# Reading the interface between a minibinder and a HIT-type domain

The target is a HIT-type domain-containing protein from Thermoproteaceae, or possibly one domain of it: MVKCYVCGFEEAEYKCPRCGRWVCRHDWAGRHCAACEATLCRICGERFSISTCAKCGRPVCEKCSVRRGLIRICKFCLESSVY

The starting binder is a 94-residue miniprotein: PSPEELLRKYGIEVRREGDYYVITLRLGRSPPESASHPLSSRKRLRLFAAMIEMARDGAINMISMDPEEGLRIETYIPAEKAREAMRILADIIQ

The two are predicted to dock like this:
């Protein structure tokens, strides 16, 4: 019997396809575990994030951001022309 | 113990790279072998969320997935802000 990765108290029922961890139904977010859902790109909602936007702090995937040296700026902040 | 010592005690890596401190958190089930005390999954998620939010104060986050270690976040914190950042994380642990 495996306990839920997130809560530690309940029996794990779902295996997250992204991280491979087992979680209970309360910490299952429909397609991924709650931890992986926290990293989903806030702009597209489809890809997982590789960084956070240096301007607004949103977790963003590669396609929804532009690299500026060590940082990334999300396309919403690029459209505002303020950074 | 200092906030930095506390982070390391719980398996959170801290290193300095030039003008940055780099804090590394792994969200895998197993703590790193260097850890003296394990962190609960809830605390690891709270720490992850706090590190994400540090981007608002000039931190740079790099997020990756490793098949064996799971989700990993590296947070580059400007050295002048590192003490406060580490205190915030240490407060979540304690």
């Amino acid at each position: 019997m495996v306990k839920c990765y997130v809560c530690g108290f309940e029996e794990a029922e779902y295996k997250c396809p992204r991280c491979g961890r087992w979680v209970c139904r309360h910490d299952w977010a429909g397609r991924h575990c709650a931890a992986c859902e926290a990293t989903l790109c806030r702009i597209c909602g489809e890809r997982f994030s590789i960084s956070t936007c240096a301007k607004c702090g949103r977790p963003v995937c590669e396609k929804c951001s532009v690299r500026r040296g060590l940082i990334r700026i999300c396309k919403f902040c690029l459209e505002s022309s303020v950074y | 113990p200092s906030p930095e010592e506390l982070l390391r005690k719980y398996g959170i890596e801290v290193r300095r790279e030039g003008d940055y401190y780099v804090i590394t958190l792994r969200l895998g089930r197993s703590p790193p072998e260097s850890a003296s005390h394990p962190l609960s999954s809830r605390k690891r998620l709270r720490l992850f969320a706090a590190m994400i939010e540090m981007a608002r104060d000039g931190a740079i986050n790099m997020i990756s997935m490793d098949p064996e270690e799971g989700l990993r976040i590296e947070t580059y914190i400007p050295a002048e802000k590192a003490r406060e950042a580490m205190r915030i994380l240490a407060d979540i642990i304690q």

All structures and outcomes here are model predictions, not experimental results.

The binder's strand 3 runs along target Ser49 to Thr52, with a backbone hydrogen bond between binder Ile63 and target Ile50. Its helix 2 lies across target Val6, Ala35, Thr39 and Thr52, while Leu71 on strand 4 rests on target Ala35, Cys36 and Thr39. A binder loop carrying Leu27 and Arg29 reaches target Tyr5.

Every mutation is in the binder, and each design is compared with the parent sequence, meaning the best one so far.

## 1. R56H

Arg56, on the binder's helix 2, only grazes target Cys56. Once R56H is made, the predicted interaction is undermined. The variant has no reliable pose to inspect, but histidine may lack the reach or charge that suits this spot.

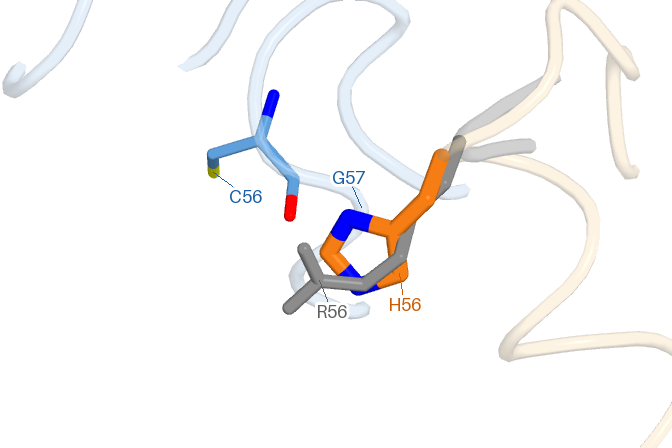
R56H near target Cys56 and Gly57, with the old side chain gray, the new one orange and target residues blue. Each close-up shows one of several predicted models, with close polar atoms joined by dashes; a bond that most other predictions lack is treated as absent in the text.

## 2. M65W

Binder Met65, on strand 3, lies against target Arg18 and Cys19. The M65W variant is predicted to bind about as strongly as the parent sequence. Tryptophan meets the same two residues, so its extra surface apparently adds little, and methionine stays.

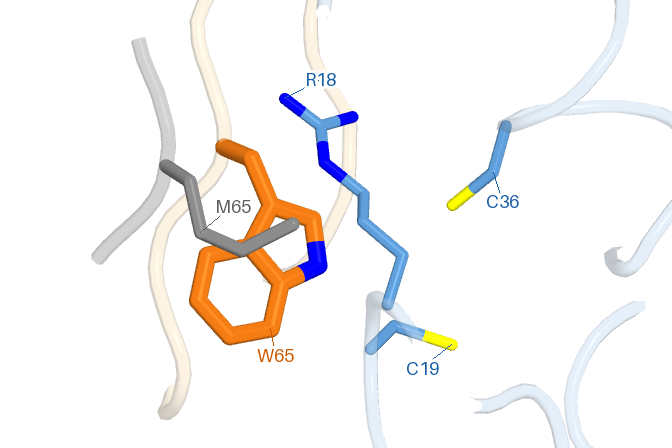
M65W beside target Arg18, Cys19 and Cys36.

## 3. A55R

Binder Ala55, on helix 2, sits just within reach of target Thr52, Cys53, Ala54 and Gly57. Against the target, A55R performs far worse than the parent sequence in the prediction. The complex cannot be placed with confidence; probably a long, charged side chain does not fit where the helix comes so close.

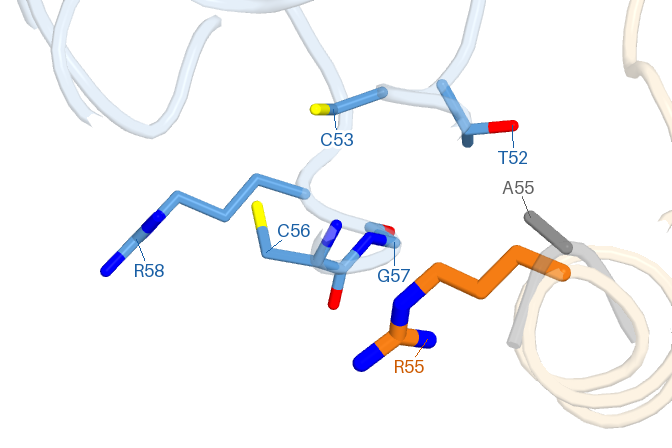
A55R laid onto the earlier design's pose, with target Thr52, Cys53, Cys56, Gly57 and Arg58.

## 4. M51R

Binder Met51, also on helix 2, makes no consistent target contact. With M51R, the modelled interaction is weakened. Arginine makes none either, so the contacts do not explain the loss.

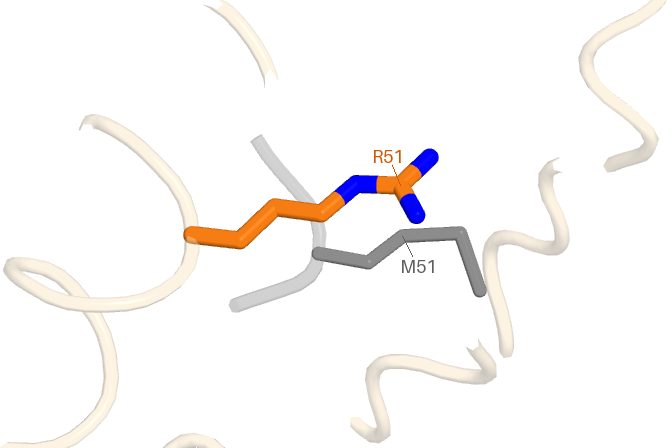
M51R, with no target residue close enough to draw.

## 5. L45F

Leu45, on the binder's helix 2, rests on target Val6 and Ala35. In the model, the L45F variant seems to bind about as strongly as the parent sequence, which is retained. The ring covers target Ala34, Ala35 and Ala38 but leaves Val6, plausibly an even trade of hydrophobic surface.

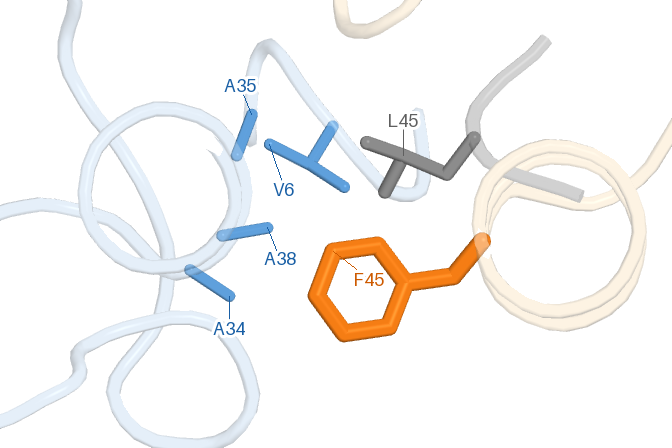
L45F among target Val6, Ala34, Ala35 and Ala38.

## 6. L45F+T75S

The same replacement of binder Leu45, next to target Val6 and Ala35, is joined by a mutation of binder Thr75, a strand 4 residue with no stable target contact. The pair is predicted to perform on par with the parent sequence and is not kept. The ring meets target Ala34 and Ala35, while the serine stays out of the interface and appears neutral.

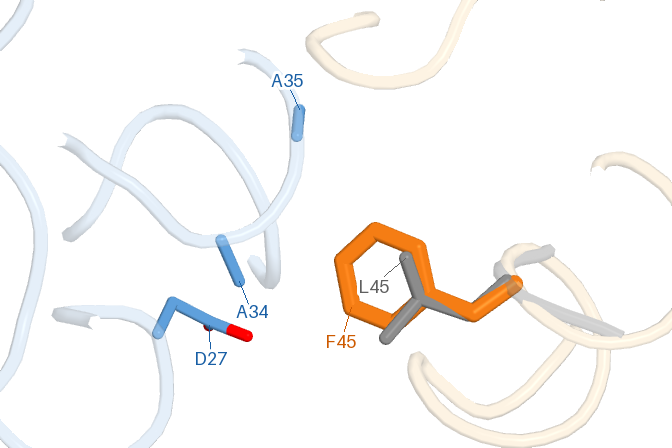
L45F with target Asp27, Ala34 and Ala35, the old binder laid onto the new pose.

## 7. I63Y

Binder Ile63 pairs its backbone with target Ile50 and nestles against Ser49 to Ser51. Once I63Y is made, the computed interaction is undermined. Tyrosine keeps the pairing and reaches target Thr39 and Thr52. However, that Thr52 loses its contact with binder Ile52 and now bonds to the backbone of binder Asn61 instead of its side chain. The ring probably crowds its neighbours.

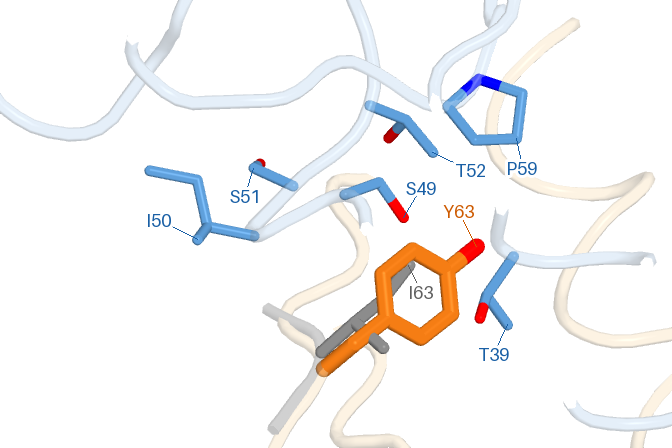
I63Y against target Thr39, Ser49 to Thr52 and Pro59.

## 8. I52N+T75S

Binder Ile52, on helix 2, leans on target Thr52, while binder Thr75 has no lasting target contact. The I52N+T75S variant is predicted to bind far more strongly, and it becomes the parent sequence.

The asparagine hydrogen-bonds to target Thr52 and fits against both it and Pro59. Elsewhere, binder Arg29 gains a backbone pairing with target Tyr5, binder Pro38 meets target Phe9, and binder Ser41 trades target Tyr5 and Val6 for Asp27. Binder Leu45 slips off target Ala35.

The new serine remains outside the interface and looked neutral in design 6. A polar partner for the target's threonine is therefore the likelier explanation, although I52N is not tested alone.

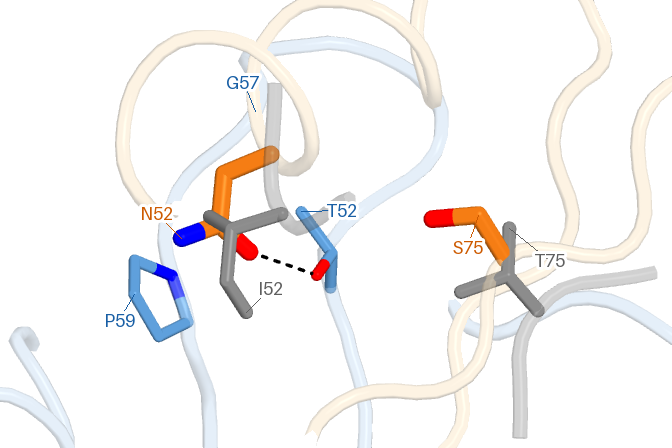
I52N+T75S, with target Thr52, Gly57 and Pro59.

## 9. L27W+G28R

In the binder loop, Leu27 now contacts target Ala35, and Gly28 skims target Tyr5 and Val6. L27W+G28R performs worse than the parent sequence in the model. Both new side chains merely brush target Val6, and binder Leu71 loses target Cys36. The added bulk seems to cost packing, though either mutation could be responsible.

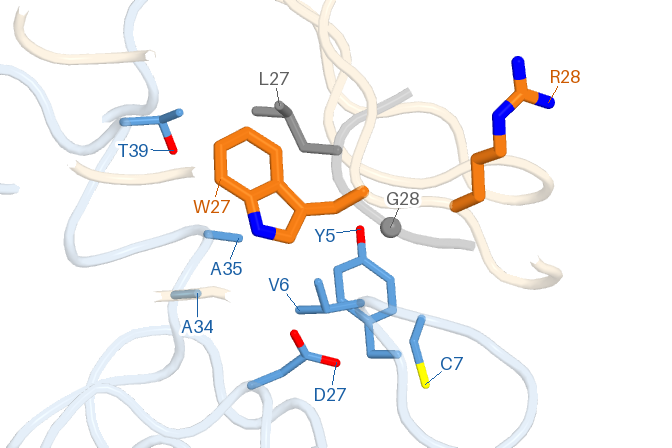
L27W+G28R near target residues including Tyr5, Val6 and Ala35.

## 10. F48Y+I63A

Binder Phe48, on helix 2, covers target Ala38, Thr39 and Pro59, while binder Ile63 contacts target Thr39 and Ser49 to Ser51. With F48Y+I63A, the predicted interaction is weakened. Tyrosine loses target Pro59, and alanine retains only target Ile50, backbone bond included. Binder Met65 and Leu71 also lose target Arg18 and Cys36, respectively. Thinner packing is a plausible cause, but this pair alone cannot apportion it.

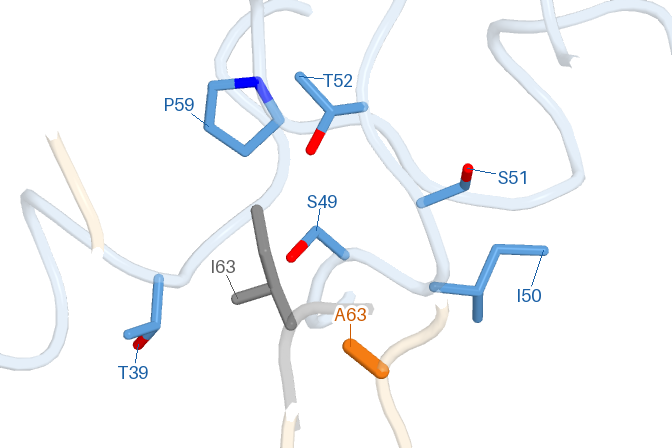
I63A opposite target Thr39, Ser49 to Thr52 and Pro59.

## 11. N52A+A55F

Binder Asn52 hydrogen-bonds to target Thr52, which binder Ala55 also touches. The N52A+A55F variant is expected to bind far less strongly than the parent sequence. The hydrogen bond disappears, and the phenylalanine spreads over target Ala54 to Gly57, while binder Arg56 loses target Cys56 and Gly57. The missing bond, the displaced arginine or both could account for the drop.

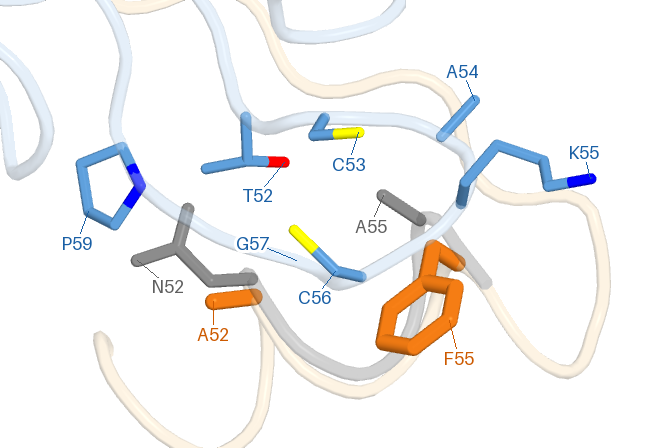
N52A+A55F facing target Thr52 to Gly57 and Pro59.

## 12. G28V+F48Y

Binder Gly28 lightly contacts target Tyr5 and Val6, and binder Phe48 lies over target Ala38, Thr39 and Pro59. The computed performance of G28V+F48Y is on par with the parent sequence, which stands. Valine settles on target Tyr5, and the new tyrosine bonds to the backbone of target Ala38. Lost contacts with target Pro59, Phe9 and Asp27 may offset those gains.

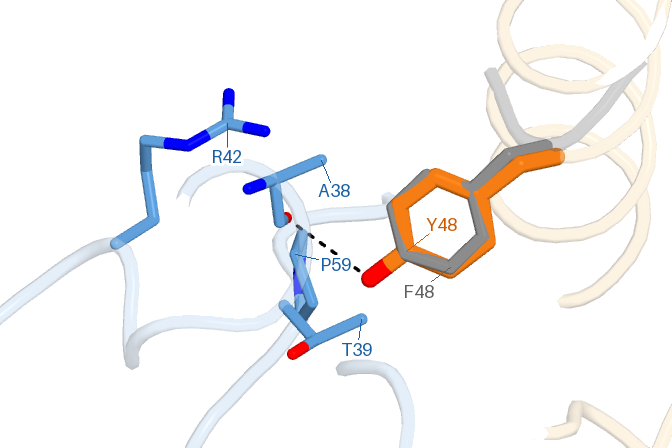
F48Y with target Ala38, Thr39, Arg42 and Pro59.

## 13. R29M

Arg29, in the binder loop, lies against target Tyr5 and pairs with its backbone. Once R29M is made, the predicted interaction is preserved. Methionine keeps both contacts and adds target Cys7 and Gly8, while binder Ser41 loses its bond to target Asp27. The charge seems dispensable here, but with no gain, arginine stays.

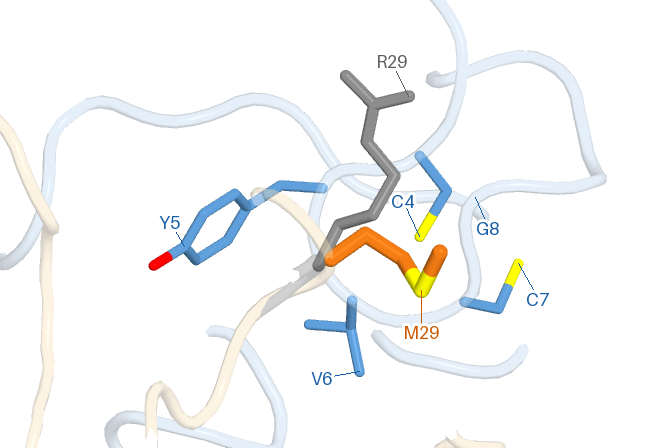
R29M alongside target Cys4 to Gly8.

## 14. F48Y

Binder Phe48, over target Ala38, Thr39 and Pro59, is now mutated alone. The F48Y variant appears in the model to bind about as strongly as the parent sequence, and is not adopted. It gains a hydrogen bond to the backbone of target Ala38 and gives up Pro59, apparently a fair exchange. This points to I63A as the likely liability in design 10.

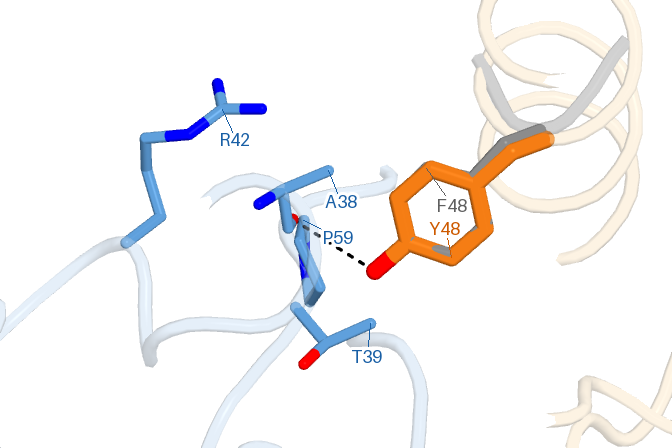
F48Y beside target Ala38, Thr39, Arg42 and Pro59.

## 15. R56V

Binder Arg56 lies along target Cys56 and Gly57. Against the target, R56V is predicted to perform far worse than the parent sequence. As with histidine, no trustworthy pose emerges. Valine is probably too short to reach this target loop, and its branched side chain is also less suited to a helix.

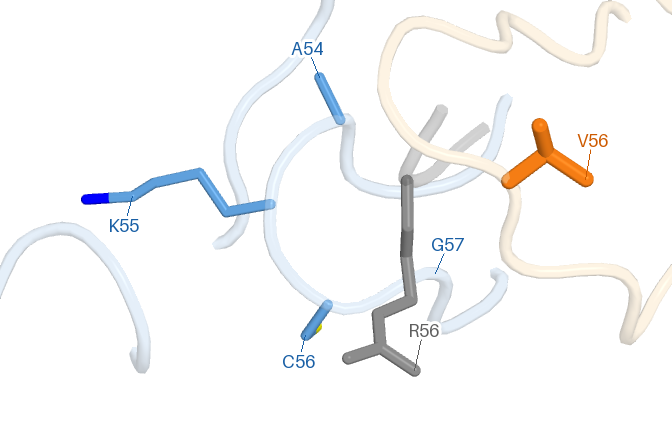
R56V near target Ala54, Lys55, Cys56 and Gly57.

## 16. A55G

Binder Ala55 sits against target Thr52. With A55G, the modelled interaction is undermined. Glycine only grazes target Thr52 and Ala54, and binder Asn52 loses both its bond to target Thr52 and its contact with Pro59. Taken with A55R, this suggests that a methyl group fills the small space and steadies the helix without crowding it.

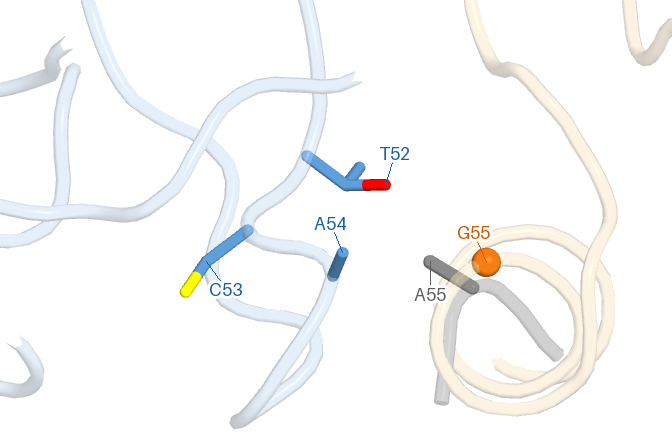
A55G next to target Thr52, Cys53 and Ala54.

## 17. L45F

In the current parent sequence, binder Leu45 makes only glancing contact with target Ala34 and Ala38. The L45F variant is predicted to bind more strongly, and it becomes the new parent sequence.

The ring spans target Val6, Ala34, Ala35 and Ala38. Binder Arg29 gains bonds to the backbone of target Lys3 and Cys4, and binder Arg56 reaches target Lys55, although contacts with target Phe9, Arg18 and Asp27 are lost.

This mutation made little difference in designs 5 and 6, where it replaced an already well-seated leucine. After I52N+T75S the leucine is loose, so the larger ring probably has a gap to fill.

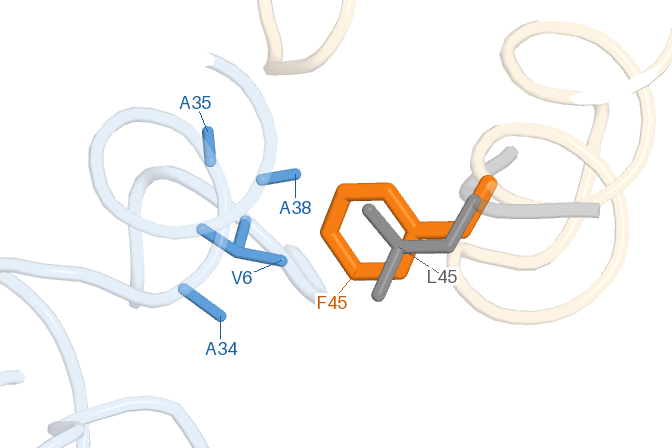
L45F among target Val6, Ala34, Ala35 and Ala38.

## 18. N52Q+R56I

Binder Asn52 bonds to target Thr52 and touches Pro59; binder Arg56 bonds to the backbone of target Lys55 and follows the loop to Gly57. N52Q+R56I performs far worse than the parent sequence in the prediction. The pose is too uncertain to read. Losing the arginine fits the earlier results at that position, but the longer glutamine may also misplace its amide.

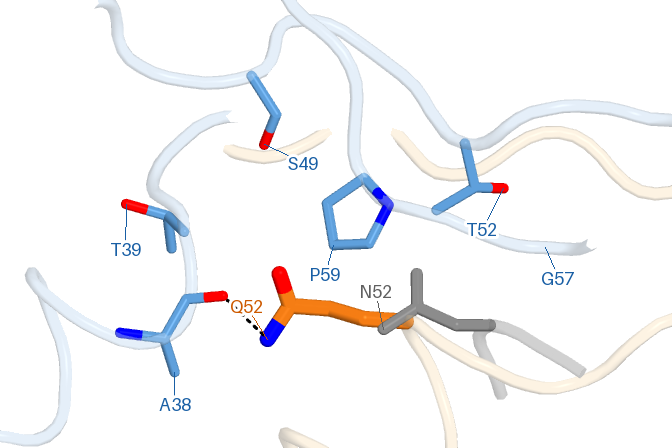
N52Q with target residues including Thr52, Gly57 and Pro59.

## The resulting binder

The best design is design 17, which carries L45F+I52N+T75S and is predicted to be far better than the start, with a confidently modelled interface: PSPEELLRKYGIEVRREGDYYVITLRLGRSPPESASHPLSSRKRFRLFAAMNEMARDGAINMISMDPEEGLRIESYIPAEKAREAMRILADIIQ

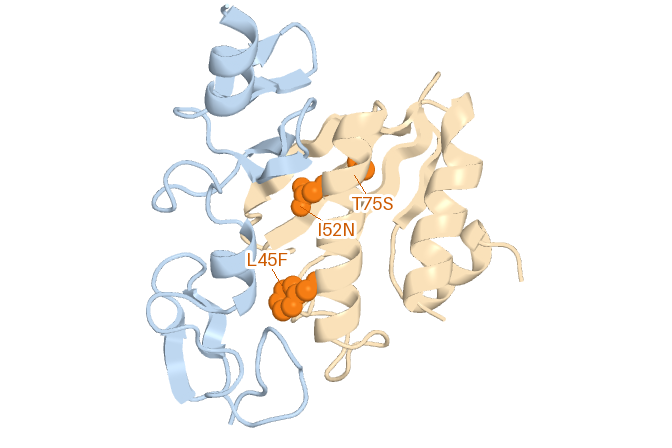
The whole final complex, with the target pale blue, the binder pale orange and side chains that differ from the start as orange spheres.

## What this target wants

The predictions favor a closely fitted helix 2. Binder position 52 does best with asparagine, hydrogen-bonded to target Thr52. In that setting, phenylalanine at binder position 45 suits the hydrophobic patch of target Val6, Ala34, Ala35 and Ala38. Along the same helix, position 48 accepts phenylalanine or tyrosine, 55 favors alanine, and 56 favors a long arginine reaching target Lys55 to Gly57.

Beside the helix, they favor keeping the backbone pairings with target Ile50 and Tyr5, with isoleucine at binder position 63 and Leu71 packed nearby. The binder's edges are more permissive, tolerating methionine at 29 and tryptophan at 65.

The binder changes they disfavor are shorter side chains at 56, arginine or glycine at 55, tyrosine and probably alanine at 63, arginine at 51, and the bulky tryptophan and arginine pair at 27 and 28.